The target is an HTH hxlR-type domain-containing protein from Actinomycetes.

Target sequence: MHPRNGTSPTAPAGPVGDSATGAPEGSPGAFPGRPADEGACSVAPGCSVQEVVDRVAGKWSVCILVAAADGPIRFTELERAIAGISRRMLTLTLRNLERDGLLIRTVYPTMPPRVEYSLTPMARELHAALVTLTTWAERHRADVAVARQRYDTRSA

Starting minibinder: MSAKEEAKILFEKSKEILKDPKNLDVKKLERLLKKLIKIAVDLDDKEVMDDLFYVLDYVYVISPELWREYDKMYMDYVIEVIKRDNQ

Modelled complex:
């Protein structure tokens, strides 16, 4: 009765972070190749930080996560909340978020059926991180604008 | 006949098939939905897309497994069209 709602077209890959660890600290039994050696963020492709950035880099993914944060939301409500999104892009992005485990699509068998989208617990964690980033951006919007103006005026 | 008029006919035929879920004509429904998906995605028209979603949502209620096949079909075509439009 609970269909698998995680099936979405690919791009980007699924969530990162199948961590294998229960890292007991101080144990000498975990020698070379411990996560500390691998935890440095590098320019190497495929690091977990890069995968997260790629997953939310879509213009519309963040908008959808923010719009759905206050509770279940319908397709038409998302369409109204996100100015400029086409219906094709909205459906594509919704399915990608479902595939990544960030949204649950719930179908109520009324006449006609009613469909709602809601954040998974994993997506609520991601949303909290996005709020922090957004707060930083809002706080420094003017600082960035001034810095750019100073750079551009000096370069003229 | 316009693509929008054709889509309306396909929509009505699909609804008729869905009225009998116990004897669902899956092969005919698949053929109708392939055509309706193509028109809906190509036009990106609100009414045609709403009609498509109506049909897909009913399929979900009847058989989530069948819905998954049709949703894949829909998503594959959306991806194809968006790639073409970006070239």
């Amino acid at each position: 009765m609970h269909p698998r709602n995680g099936t979405s077209p690919t791009a980007p890959a699924g969530p990162v972070g199948d961590s294998a660890t229960g890292a007991p600290e101080g144990s000498p039994g975990a020698f070379p190749g411990r996560p500390a050696d691998e935890g440095a963020c590098s320019v190497a492709p495929g690091c977990s930080v890069q995968e997260v950035v790629d997953r939310v880099a879509g213009k519309w993914s963040v908008c959808i996560l923010v719009a759905a944060a206050d509770g279940p939301i319908r397709f038409t409500e998302l369409e109204r909340a996100i100015a400029g999104i086409s219906r094709r892009m909205l459906t594509l992005t919704l399915r990608n978020l479902e595939r990544d485990g960030l949204l649950i699509r719930t179908v109520y068998p009324t006449m006609p059926p009613r469909v709602e989208y809601s954040l998974t617990p994993m997506a609520r964690e991601l949303h909290a991180a996005l709020v922090t980033l957004t707060t930083w951006a809002e706080r420094h919007r003017a600082d960035v604008a001034v810095a750019r103006q100073r750079y551009d005026t000096r370069s003229a | 006949m316009s693509a929008k008029e054709e889509a309306k006919i396909l929509f009505e035929k699909s609804k008729e098939i869905l009225k009998d879920p116990k004897n669902l004509d899956v092969k005919k429904l698949e053929r109708l939905l392939k055509k309706l998906i193509k028109i809906a995605v190509d036009l990106d028209d609100k009414e045609v897309m709403d009609d498509l979603f109506y049909v897909l949502d009913y399929v979900y209620v009847i058989s989530p497994e069948l819905w998954r096949e049709y949703d894949k079909m829909y998503m594959d075509y959306v991806i194809e069209v968006i790639k073409r439009d970006n070239q």

All structures and binding effects here are computed, not measured.

The first mutant makes three swaps in the binder: D71N, Y74F and M75K. D71 forms a salt bridge with the target's R95, Y74 hydrogen-bonds to its T91, and M75 lies against its T91, L92 and R95. Predicted binding is far worse, with no reliable pose. Removing an acid and adding a lysine beside R95 probably turns attraction into repulsion.

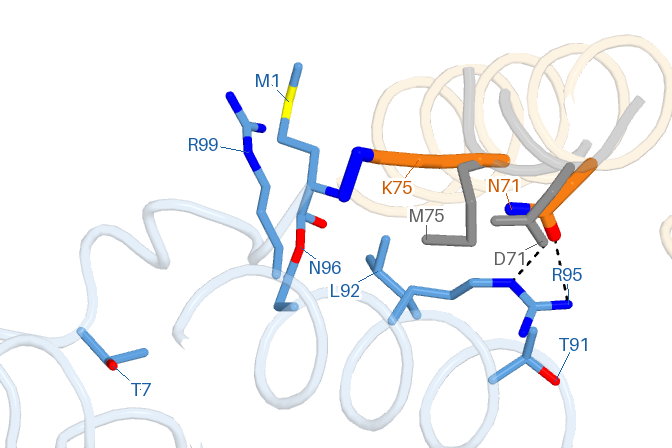
M75K and D71N near target T91, L92 and R95, with old side chains gray, new ones orange and target residues blue. Throughout, dashed lines are the polar contacts of just the one model drawn; the text goes by what most predictions agree on, which may be fewer bonds.

Next come V41A, D57A, Y58N and Y60R. V41 touches target R88, D57 pairs with target R105, and the tyrosines cover the target's V107 and M111 to P113. The set is predicted to impair binding severely. No clear pose emerges, perhaps because a salt bridge and nonpolar packing disappear together.

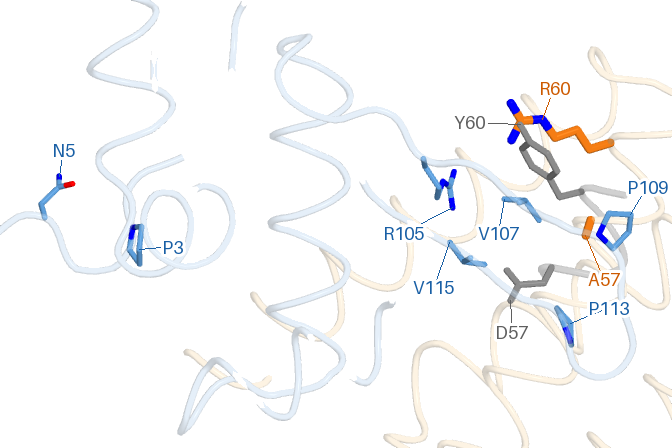
D57A and Y60R with target R105, V107 and P113.

V61Y replaces a valine resting on target P109 and P113, while R68Y replaces an arginine with no lasting contact. This mutant is predicted to bind worse. Its placement is uncertain, but tyrosine may be too bulky beside the prolines.

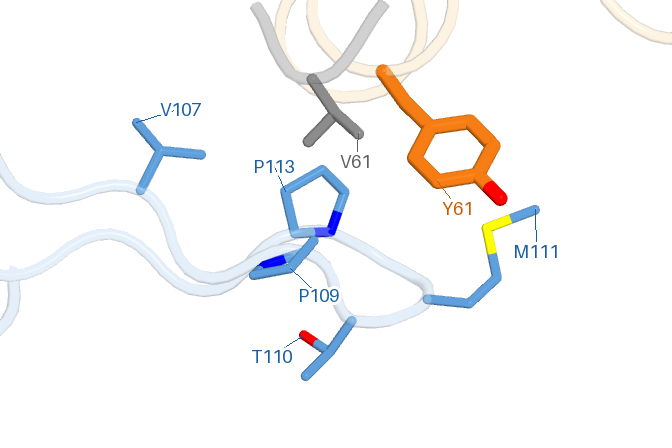
V61Y beside target V107, P109 and P113.

M49F, D57E, D71Y and D85M alter a methionine touching target R87 and the acids paired with target R105, R95 and R88. Predicted binding falls sharply, leaving no dependable pose. Disturbed charge pairing is a plausible cause.

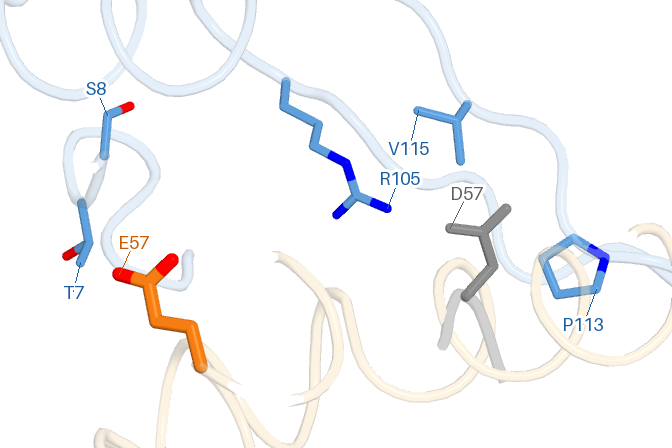
D57E laid onto the earlier pose, near target R105, P113 and V115.

Still on the starting sequence, A3K, M49W and V78L change an alanine off the interface, the methionine on target R87 and a valine on target R88. Together they are predicted to improve binding greatly, and this becomes the working design.

W49 spans the target's R87 and R88, and L78 reaches its R88, T91 and L92. The pose shifts, so R88 loses its salt bridge with binder D44 and gains a backbone hydrogen bond from binder D42. The larger side chains likely cover more nonpolar surface, including the arginines' hydrocarbon stems, though no swap is tested alone.

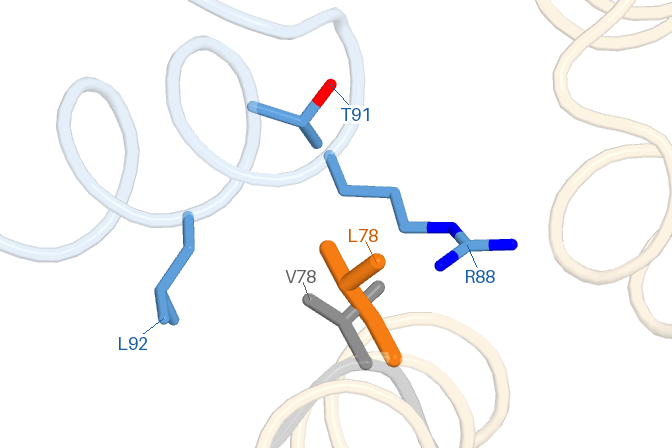
V78L with target R88, T91 and L92.

The following mutant carries D45E, W49P and I82V. D45 grazes target R87, W49 covers target R87 and R88, and I82 meets target R88, M89 and L92. The swaps are predicted to impair binding. E45 has no steady partner, P49 only brushes R87, and V82 keeps just M89. Lost packing and a proline within a helix probably outweigh gains such as a salt bridge from binder D50 to R87.

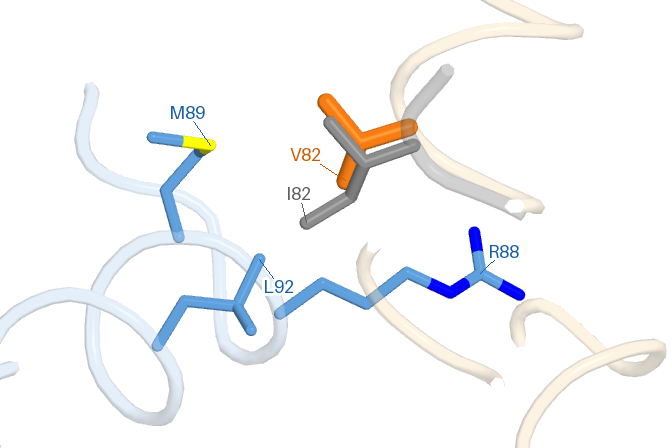
I82V with target R88, M89 and L92.

V41I, D42K, I82E and D85E all surround target R88, which V41 and D42 hold through backbone hydrogen bonds, I82 through packing and D85 through a salt bridge. The result is predicted to bind far worse and has no settled pose. A lysine near arginine, or an acid against target M89 and L92, could be responsible.

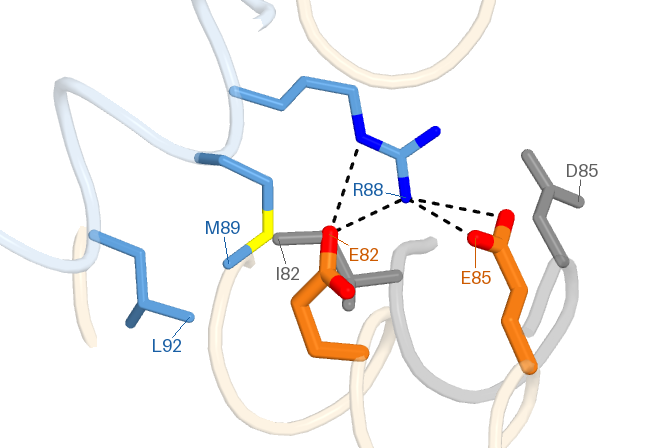
I82E and D85E near target R88, M89 and L92.

D57E, Y58F, Y60F and D85Q arrive together. D57 now sits on the target's P113 and V115, Y58 on its M111 and P113, and Y60 on its V107, while D85 pairs with its R88. A large loss of binding is predicted. Without a trustworthy pose, the longer acid at 57 and the missing charge at 85 are only suspects.

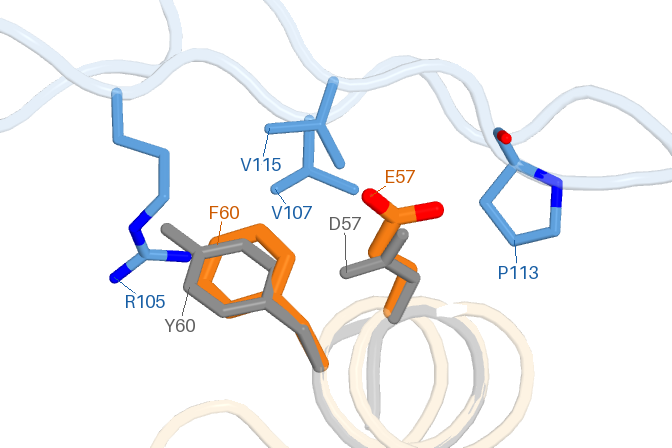
D57E and Y60F laid onto the earlier pose, with target R105, V107, P113 and V115.

Y58K, Y60F and I79V change the same tyrosines and an isoleucine touching target L92. This mutant is predicted to bind worse. F60 still meets target V107, but K58 keeps target P113 while losing M111, and V79 hardly reaches L92. Thinner hydrophobic contact seems the likely cost.

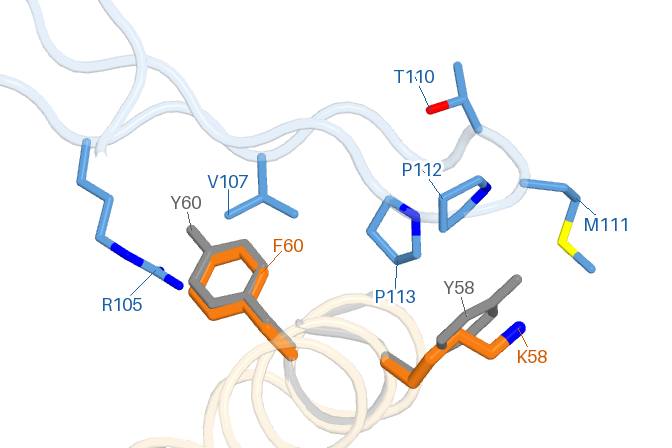
Y58K and Y60F with target V107, M111 and P113.

Another mutant combines D57E, Y60L and D71N, at residues contacting the target's P113 and V115, its V107, and its R95, respectively. It is predicted to impair binding heavily, and no convincing pose forms. Asparagine cannot keep the R95 salt bridge, which may add to a poorer fit at 57 and 60.

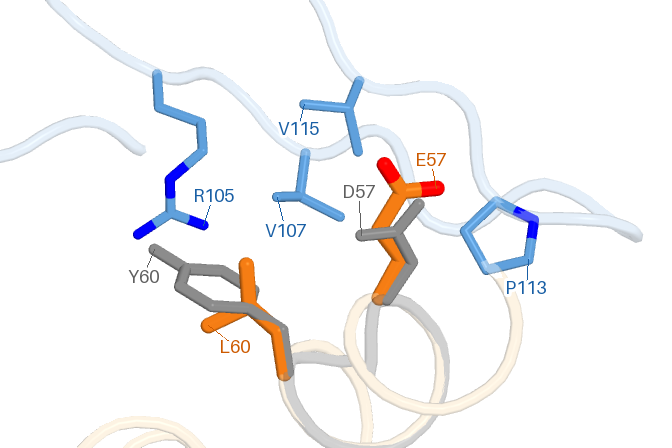
D57E and Y60L laid onto the earlier pose, with target V107, P113 and V115.

Y58K, D71S and L78Y replace the ring on target M111 and P113, the acid on target R95, and the leucine among target R88, T91 and L92. Binding is predicted to be much worse. The pose is unresolved, though serine gives up the charge and tyrosine may crowd the leucine's niche.

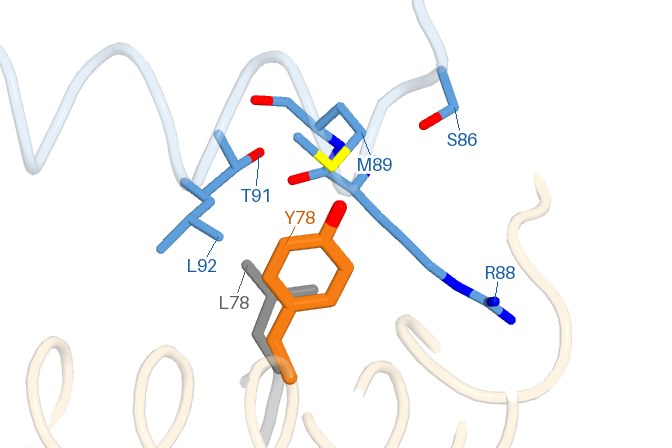
L78Y laid onto the earlier pose, among target R88, T91 and L92.

In the Y54M, W67E and D71I mutant, the outgoing residues touch target P112, R105 and R95, respectively. Predicted binding drops steeply, with no reliable placement. Losing aromatic surface along with the R95 salt bridge could explain it.

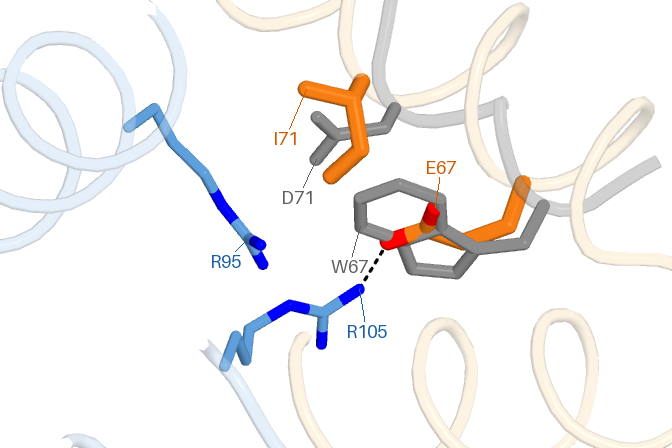
W67E and D71I with target R95 and R105.

D45N, Y54M, I79L and I82L alter a glancing contact with target R87, the ring on target P112, and two isoleucines that share target L92. The combination is predicted to bind worse. M54 and L79 keep their partners, N45 has none, and L82 touches only target M89. The pose shifts, separating binder F53 from target F75 and bringing binder K46 near the like-charged R87. Side-chain shape at 82 may matter.

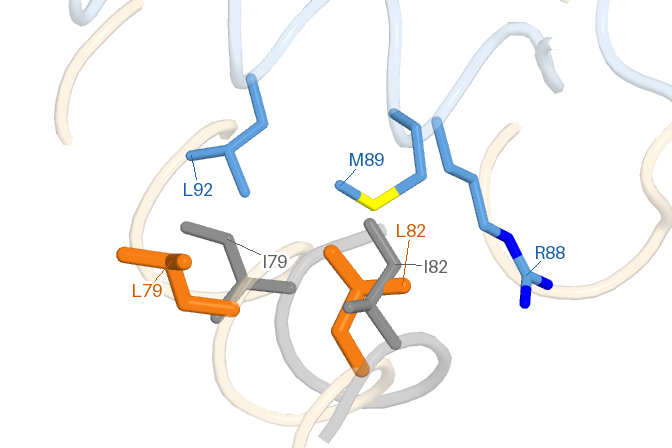
I82L and I79L with target R88, M89 and L92.

K4Y, S14A, D45P and V61L come next. K4 and S14 have no steady target contact, D45 skims target R87 from a loop, and V61 rests on target P109 and P113. These swaps are predicted to improve binding, and all join the working design. L61 keeps both prolines and adds target V107, while the other positions gain no contacts. Leucine may fill a space that tyrosine overfills, although a stiffer loop or steadier helix could also contribute.

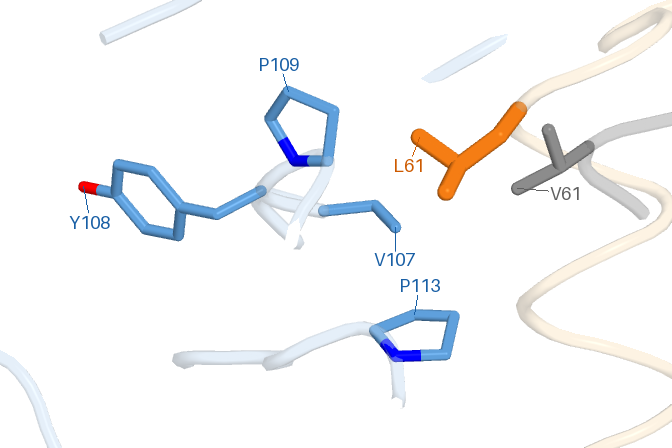
V61L with target V107, P109 and P113.

D42E and Y74F change an aspartate whose backbone bonds to target R88 and a tyrosine that now lies against target T91 without hydrogen-bonding. The mutant is predicted to bind better, so both are kept. Both contacts persist, and binder W49 also reaches T91. Dropping an unused hydroxyl may allow closer packing, but its effect cannot be separated from that of D42E.

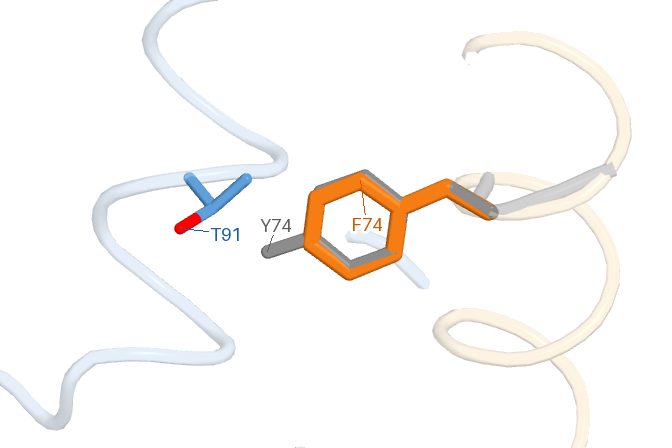
Y74F beside target T91, with the old binder laid onto the new pose.

The best design overall carries A3K, K4Y, S14A, D42E, D45P, M49W, V61L, Y74F and V78L. It is predicted to bind far better than the start, with a confidently modelled interface.

Final sequence: MSKYEEAKILFEKAKEILKDPKNLDVKKLERLLKKLIKIAVELDPKEVWDDLFYVLDYVYLISPELWREYDKMFMDYLIEVIKRDNQ

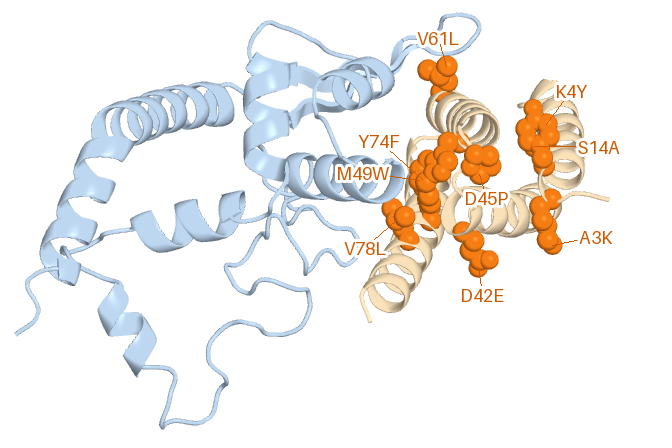
The final complex, with the target pale blue, the binder pale orange and side chains that differ from the start as orange spheres.

The predictions favor hydrophobic cover over two target patches. Against the helix running through R87 to R95, the preferred binder offers W49, F74, M75, L78, I79 and I82. Against the strands and loop from R105 to V115, it offers aromatics at 54, 58, 60 and 67, and leucine at 61. Around this packing, binder D44, D57, D71 and D85 pair with target R87, R105, R95 and R88, and the binder's backbone at 41 and 42 also holds R88.

Because the swaps come in groups, individual warnings are tentative. Still, the predictions disfavor removing the acids at 71 and 85, replacing aspartate at 57 even with glutamate, putting charge at 58, 75 or 82, and trimming or reshaping the isoleucines at 79 and 82. They also argue against proline at 49 and tyrosine at 61 or 78.